# Fitting a minibinder to a Capsicum MADS-box protein

How do you grip a greasy stripe fringed with charge? That was the problem posed by this site on a MADS-box domain-containing protein from Capsicum, where helices presented phenylalanines and leucines among lysines, arginines and acids.

The target was: MTKKGVRTTRNLDSKIKKATLEKRFQSLCKKAKELSILCDTEVGIIAFSHAENDIFAWPSVIQAIDRVKNYLACVETKKPVKFQKHETYLQSILDAQEKYIDQMEQNVEKMEMENLFRELVNARKRFDELEDREIKGLLKLFAVKRTKLEEKKKQLKQNI

Our 87-residue starting binder was: DEDEEERRELLLRVLLAMIMIIRFVIYSKGDYSLAEKIKKLIKKALKSDDPAKELAKIIGKLGKFLSKANDDGEDIADSIDELEDED

In silico complex, binder last:
């Protein structure tokens, strides 16, 4: 625990945090520049350091503020301008990320239900111990498996 | 609870789906006689006083029988996974 013995320990810790923030901000700016070039997008960054009462901005304080002001004006007026196209594009990226996360969550649930199925078949769990969520999850799992197995059955009959 | 009848219906659907999947695996392995016996057992269970209980008994017997015959209680589940992966 740091003592409140004079400014040496506090000042050093504060300097390290400030240097770390500056280093991390420069890395973020590099990523923002790359994004701006690759996606033909205007990017502005404003970061506020509460502890240091400092503002960091990219590309500059004036330019970042202007980009925020232009965005707010575009949203309020609903003008069909460049900012409206960028907002729509960003929303489509966010929607795709949410869809990917939903798919990952569905895959985890599928794995959980497959393990539950194995436990039930091997009599390691009783059917009267199933929760409502587990029952509904198994029904969803089995609907998918049944459809796939029926298609496989048709292929086997045709080949045999 | 007022949802107990819905729960029992959903449980019956789970049990029936499981047996039909197991029957299909047995059929795909070429044991048509056992697959037909299972079909008859399902029909009998559905006419019983407690279909869910009878279907659960069938699943338990199939699991134990196949485990003893193969020395591997995971065979049915693994066979389903293998069929799905063949695509």
């Amino acid at each position: 625990m740091t003592k409140k013995g004079v400014r040496t320990t506090r000042n050093l810790d504060s300097k390290i945090k400030k240097a770390t923030l500056e280093k991390r901000f420069q890395s973020l700016c590099k990523k923002a520049k790359e994004l701006s070039i690759l996606c033909d997008t205007e990017v502005g960054i404003i970061a506020f350091s509460h502890a240091e009462n400092d503002i960091f901005a990219w590309p500059s304080v004036i330019q970042a503020i202007d980009r925020v002001k232009n965005y707010l004006a575009c949203v309020e007026t609903k003008k069909p301008v460049k900012f409206q196209k960028h907002e729509t594009y960003l929303q489509s990226i966010l929607d795709a990320q949410e869809k990917y996360i939903d798919q990952m969550e569905q895959n985890v649930e599928k794995m959980e239900m497959e393990n539950l199925f194995r436990e039930l078949v091997n009599a390691r769990k009783r059917f009267d111990e199933l929760e409502d969520r587990e029952i509904k999850g198994l029904l969803k799992l089995f609907a998918v498996k049944r459809t796939k197995l029926e298609e496989k059955k048709k292929q086997l009959k045709q080949n045999i | 609870d007022e949802d107990e009848e819905e729960r029992r219906e959903l449980l019956l659907r789970v049990l029936l789906a499981m047996i039909m999947i197991i029957r299909f695996v047995i059929y795909s392995k070429g044991d048509y006689s056992l697959a037909e016996k299972i079909k008859k057992l399902i029909k009998k269970a559905l006419k019983s006083d407690d279909p869910a209980k009878e279907l659960a008994k069938i699943i338990g017997k199939l699991g134990k029988f196949l485990s003893k015959a193969n020395d591997d209680g995971e065979d049915i589940a693994d066979s389903i996974d293998e069929l799905e992966d063949e695509d």

Every structure and effect you will meet was computed, not measured. The mutated residues always belonged to the binder, and the partners they touched to the target.

## Asp78 to Gly, Glu84 to Lys, Glu86 to Asp

We began with three acids. Asp78 formed a salt bridge with Arg118, Glu84 formed one with Lys145, and Glu86 grazed Lys152.

Following these mutations, the binder was predicted to bind more weakly, and the starting design stayed. No reliable pose emerged. Perhaps removing negative charge and adding a lysine suited this basic edge poorly.

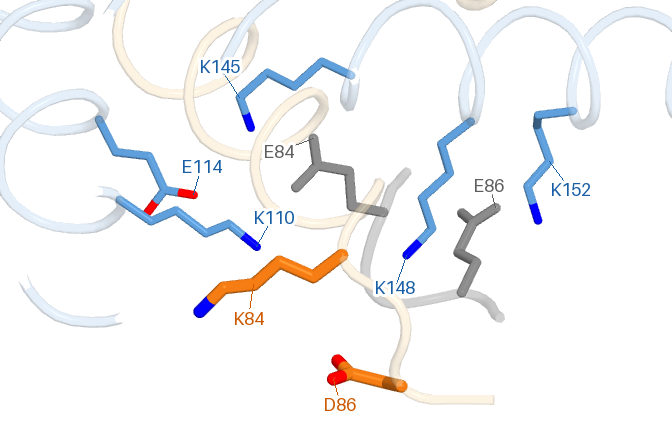
Glu84 to Lys and Glu86 to Asp, overlaid on the earlier pose near Lys145, Lys148 and Lys152, with old side chains gray, new ones orange and target residues blue. The close-ups each come from a single predicted structure, whose polar contacts are dashed; the text counts only contacts that most of the models share.

## Glu2 to Leu, Ile21 to Leu, Phe24 to Ile

Glu2 had no steady partner. On the first helix, Ile21 lay against Phe142 and Leu149, and Phe24 against Leu149, Lys152 and Lys153.

Set against the start, this mutant was superior in predicted binding and became the best design so far. Leu2 packed against Asp132 and Lys136, with a backbone hydrogen bond to Asp132. Leu21 met Phe142 and Lys145, while Ile24 met Leu149 and Ile160. Either the new anchor or the repacking could have helped.

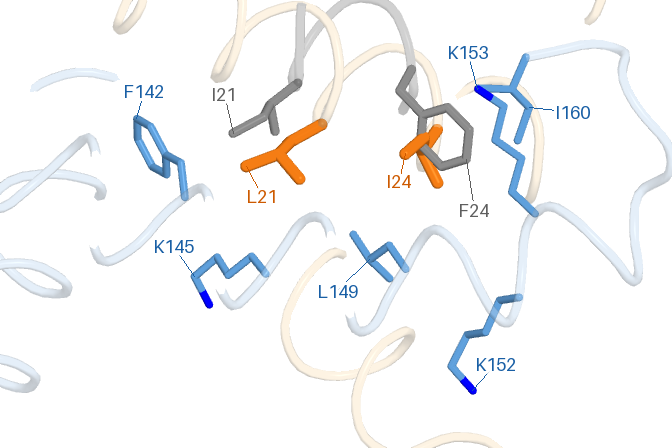
Ile21 to Leu and Phe24 to Ile beside Phe142, Lys145 and Leu149.

## Val14 to Ala, Tyr27 to Glu, Ser28 to Met

Val14 touched Ile135, Leu138 and Leu139, Tyr27 touched Asn159, and Ser28 had no lasting contact.

With these mutations in place, modelled binding was stronger, and we carried all three forward. Ala14 kept only Leu139, but Glu27 paired with Lys153, and Met28 lay across Leu149, Lys152 and Lys153. Lysine offers a greasy stem as well as a charged tip, and using both plausibly paid off.

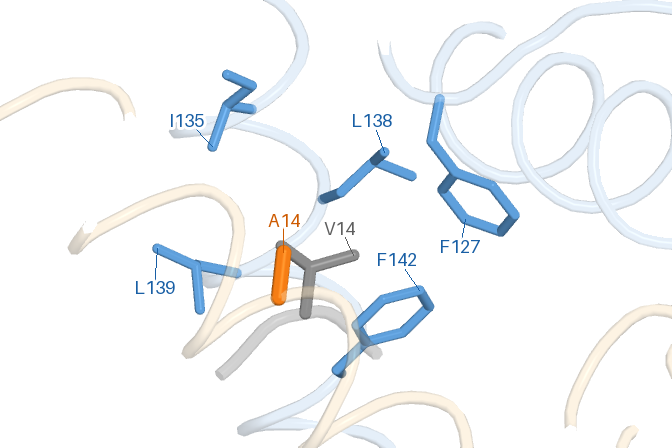
Val14 to Ala near Ile135, Leu138 and Leu139.

## Leu10 to Lys, Glu27 to Pro, Leu83 to Arg, Glu84 to Lys

Leu10 rested on Lys136 and Leu139, and Leu83 brushed Leu149 and Lys152. Glu27 and Glu84 paired with Lys153 and Lys145, respectively.

This mutant was expected to bind far less tightly, and had no dependable pose. It added positive charges opposite lysines and put proline in a helix, and either might have been responsible.

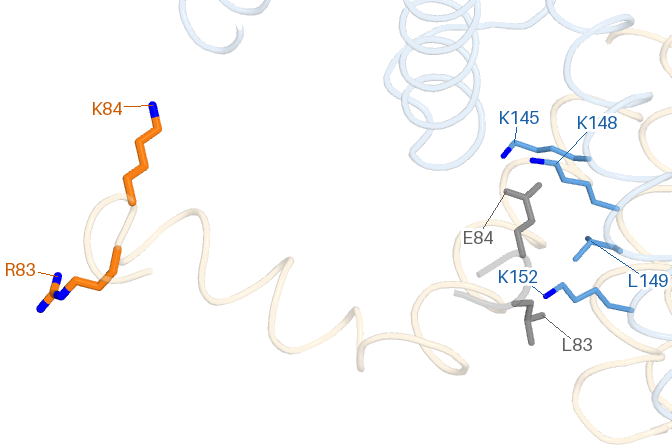
Glu84 to Lys and Leu83 to Arg, overlaid on the earlier pose near Lys145, Lys148 and Lys152.

## Arg7 to Lys, Leu15 to Gln, Arg23 to Val

Arg7 bridged to Asp132, touched Ile135 and hydrogen-bonded to the Leu130 backbone. Leu15 touched Phe127, while Arg23 had no regular partner.

The computed bond with the target was about as strong as in the best design so far, which we kept. Lys7 lost the backbone bond but preserved the other contacts, Gln15 still reached Phe127, and Val23 stayed free. Apparently the essentials survived.

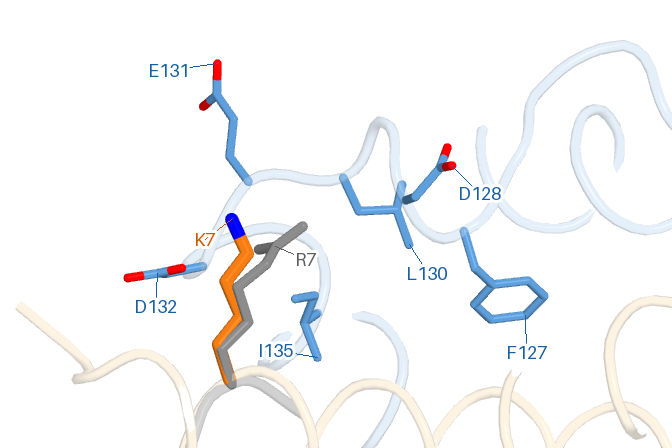
Arg7 to Lys beside Leu130, Asp132 and Ile135.

## Ala14 to Ile, Leu21 to Phe, Glu27 to Ala

Ala14 touched Leu139, Leu21 sat against Phe142, Lys145 and Arg146, and Glu27 paired with Lys153.

Following these mutations, predicted binding was much weaker. Ile14 added Leu138 and Phe21 traded Arg146 for Leu149, but Ala27 lost the salt bridge, and the binder's Ala17 left Phe142. The extra bulk may have pried the helix away.

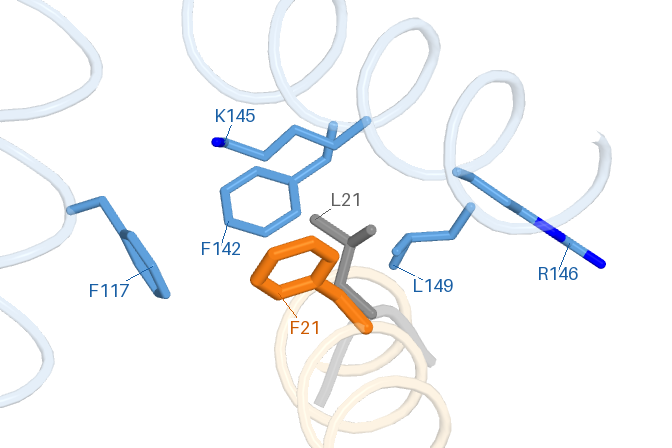
Leu21 to Phe among Phe142, Lys145, Arg146 and Leu149.

## Ala14 to Val, Leu21 to Val, Ala77 to Pro

Ala14 again started on Leu139, and Leu21 on Phe142, Lys145 and Arg146. Ala77, on the fourth helix, nestled against Phe117 and Arg118.

Compared with the best design so far, modelled binding was far inferior, with no trustworthy pose. Proline may have distorted its helix, or Val21 may have been too short.

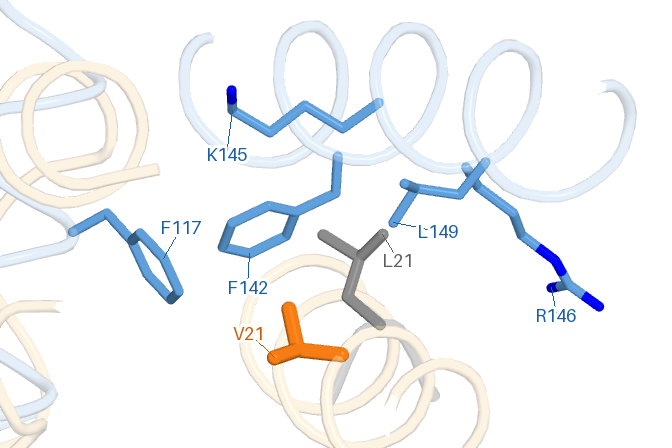
Leu21 to Val, overlaid on the earlier pose near Phe142, Lys145 and Arg146.

## Ala14 to Thr, Ile24 to Leu, Ala77 to Pro

Ala14 faced Leu139, Ile24 now touched Leu149 and Glu150, and Ala77 met Phe117 and Arg118.

With these mutations in place, expected binding was far weaker. Thr14 shifted to Phe142, and Leu24 kept the old partners. Pro77 lost Phe117, as did the binder's Ile80, which suggested a disturbed fourth helix.

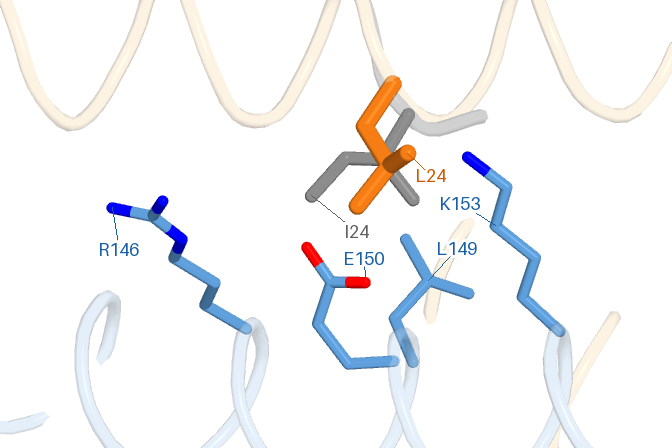
Ile24 to Leu beside Leu149 and Glu150.

## Ile24 to Asn, Ala77 to Lys, Asp87 to Tyr

Ile24 lay on Leu149 and Glu150, Ala77 lay on Phe117 and Arg118, and the terminal Asp87 skimmed Lys152.

This binder was predicted to hold the target much less tightly. Tyr87 found Leu156, but polar Asn24 kept only Leu149, and Lys77 brought its charge close to Arg118 and Lys145. Repulsion was one likely cost.

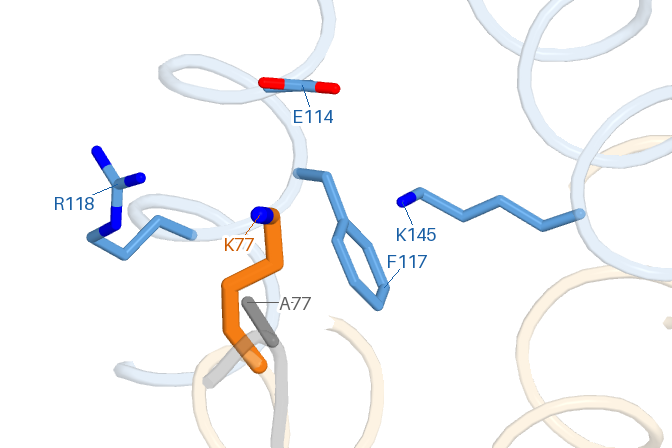
Ala77 to Lys among Glu114, Phe117, Arg118 and Lys145.

## Leu10 to Phe, Leu15 to Ile, Glu84 to Lys

Leu10 touched Lys136 and Leu139, and Leu15 touched Phe127. Glu84 bridged to Lys145 and also contacted Lys148 and Lys152.

In this mutant, the computed bond was weaker. Phe10 and Ile15 kept the same partners, while Lys84 turned to pair with Glu114. That pairing seemingly did not compensate for leaving the lysine-rich edge.

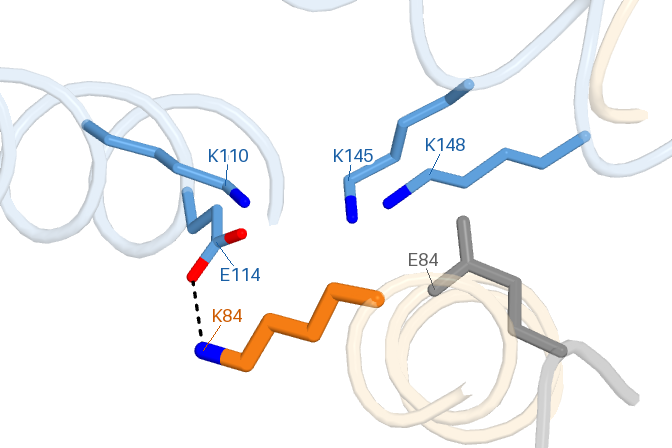
Glu84 to Lys near Glu114, Lys145 and Lys148, with the old binder overlaid on the new pose.

## Arg13 to Leu, Met28 to Val, Asp78 to Ser, Glu84 to Gln

Arg13 grazed Leu139, and Met28 covered Leu149, Lys152 and Lys153. Asp78 paired with Arg118, and Glu84 with Lys145.

Following these mutations, the binder was modelled as binding more weakly. Leu13 gained nothing, and Val28 reached Lys153 and Leu156 but left Leu149 and Lys152. Ser78 and Gln84 offered hydrogen bonds in place of salt bridges. Lost charge or lost coverage could explain the drop.

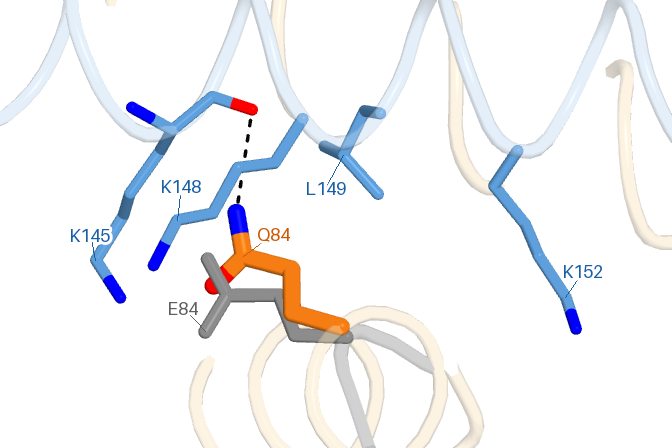
Glu84 to Gln beside Lys145, Lys148 and Leu149.

## Leu10 to Tyr, Ala17 to Asp, Asp78 to Glu

Leu10 lay on Lys136 and Leu139, Ala17 faced Phe142, and Asp78 held Arg118.

Against the best design so far, predicted binding was inferior. Tyr10 kept the old contacts. Asp17 paired with Arg146 but pressed a charge against Phe142, and Glu78 lost Arg118 despite remaining acidic. Placement of charge seemed to matter.

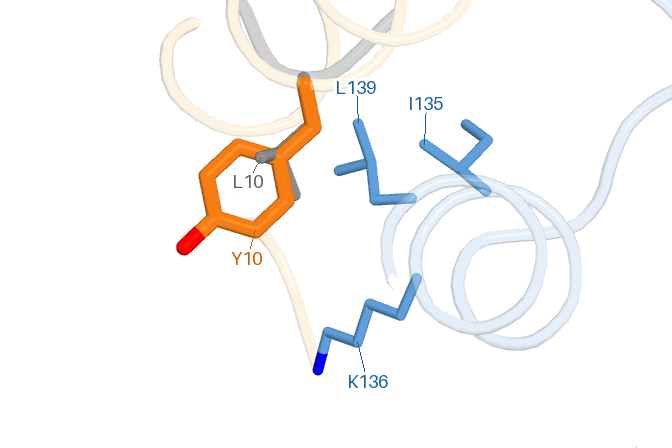
Leu10 to Tyr near Ile135, Lys136 and Leu139.

## Leu10 to Tyr, Ala17 to Lys, Glu84 to Phe

Once more, Leu10 started on Lys136 and Leu139, Ala17 on Phe142, and Glu84 paired with Lys145.

With these mutations in place, computed binding was much weaker. Tyr10 held its partners, but Lys17 approached Arg146 and probably repelled it. Phe84 spread over Glu114, Phe117, Leu141 and Lys145, while the binder's Ala77 lost Phe117, perhaps through crowding.

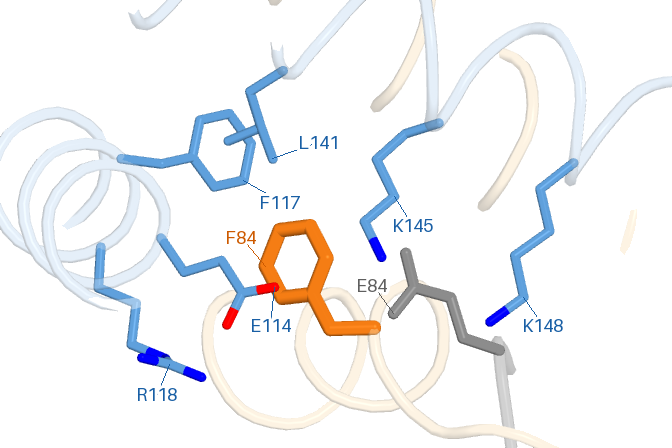
Glu84 to Phe near Phe117, Leu141 and Lys145, with the old binder overlaid on the new pose.

## Ala14 to Val, Leu15 to Gln, Met20 to Asp, Glu86 to Leu

Ala14 touched Leu139, Leu15 touched Phe127, Met20 brushed Arg146, and Glu86 made a backbone hydrogen bond to Lys152.

This mutant was expected to bind more tightly and became the best design so far. Val14 reached Phe127, Ile135 and Leu139, Asp20 paired with Arg146, and Gln15 and Leu86 preserved the old contacts. The new salt bridge and fuller packing were plausible contributors, though valine had also been removed in an earlier gain.

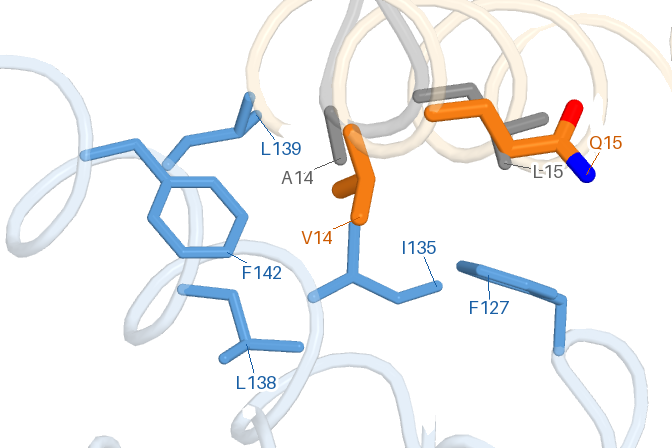
Ala14 to Val and Leu15 to Gln near Phe127, Ile135 and Leu139.

## Leu2 to Lys, Ala17 to Val, Asp75 to Gly, Ile76 to Phe

Leu2 lay on Asp132 and Lys136, Ala17 on Phe142, and Ile76 on Phe117 and Val121. Asp75 paired with Arg118.

Here the predicted bond was far weaker than in the best design so far. Val17 kept Phe142, but Lys2, Gly75 and Phe76 had no steady partners. Losing separate footholds together probably loosened the grip.

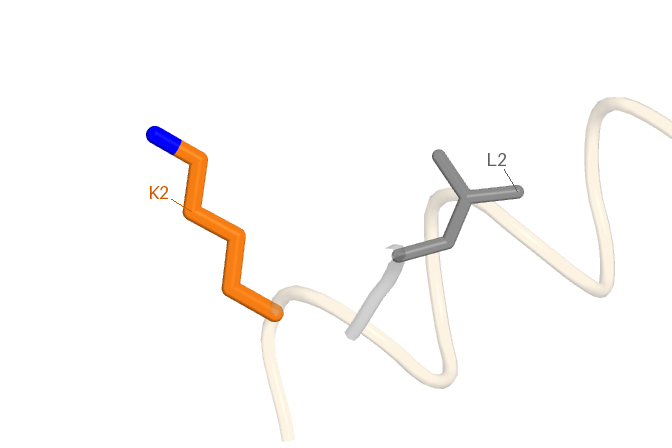
Leu2 to Lys, with the old binder overlaid on the new pose and no target residue near enough to draw.

## Asp75 to Thr, Glu82 to Ala, Glu84 to Ala

Asp75 paired with Arg118, Glu82 had no stable contact, and Glu84 paired with Lys145 and touched Lys148.

Following these mutations, modelled binding was about as strong as before, and we did not adopt them. Thr75 grazed Asn122, Ala82 stayed free, and Ala84 touched Leu149. Those salt bridges therefore looked dispensable, and earlier replacements at 84 may have suffered from their own charge or bulk, or from accompanying mutations.

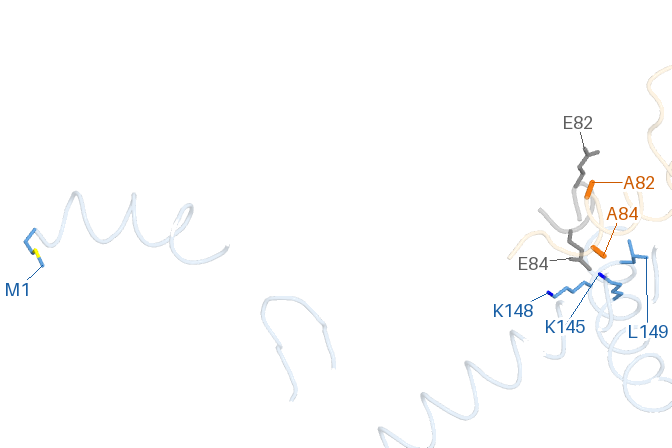
Glu84 to Ala and Glu82 to Ala near Lys145, Lys148 and Leu149.

## Met28 to Phe, Asp75 to Glu, Asp81 to Phe

Met28 covered Leu149, Lys152 and Lys153, and Asp75 held Arg118. Asp81 paired with Lys145 but sat near the like-charged Glu114.

Set against the best design so far, this mutant was inferior in computed binding. Phe28 added Leu156 and Phe81 spread over Glu114, Phe117, Leu141 and Lys145, while both salt bridges vanished and the binder's Ile76 left Phe117. The contacts did not single out a cause.

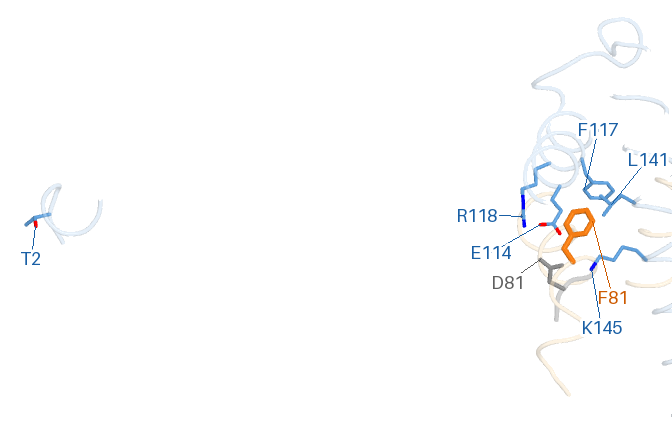
Asp81 to Phe near Glu114, Phe117, Leu141 and Lys145.

## What the target asked of a binder

The overall best was the mutant that introduced Asp20. It carried Leu2, Gln15, Asp20, Leu21, Ile24, Glu27, Met28 and Leu86, with Val14 restored, and was predicted to bind far better than the start.

Its sequence was: DLDEEERRELLLRVQLAMIDLIRIVIEMKGDYSLAEKIKKLIKKALKSDDPAKELAKIIGKLGKFLSKANDDGEDIADSIDELEDLD

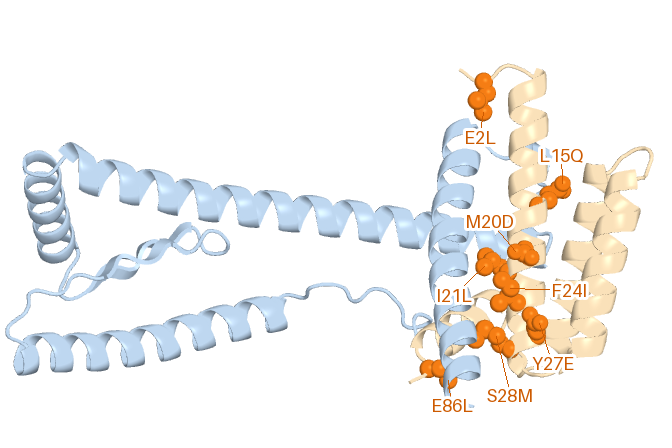
The final complex, with the target pale blue, the binder pale orange and side chains that differ from the start as orange spheres.

Because mutations came in groups, no position was tested alone. Still, the predictions favored a nonpolar stripe of binder residues Leu10, Val14, Met18, Leu21, Ile24 and Met28, covering the target's Phe127, Ile135, Leu139, Phe142 and Leu149. Leu2 extended that stripe, and Ile76 and Ile80 covered Phe117. They favored keeping alanine at 17 and 77, facing Phe142 and Phe117.

Around this core, they favored complementary charge: a base at 7 for the target's Asp132, and acids at 20, 27 and 78 for Arg146, Lys153 and Arg118. Positions 15, 75 and 84 tolerated some changes.

The predictions went against designs with helical prolines, lysine at 17, 77 or 84, or aromatic rings at 10, 21, 76, 81 or 84, even when a ring touched more of the target.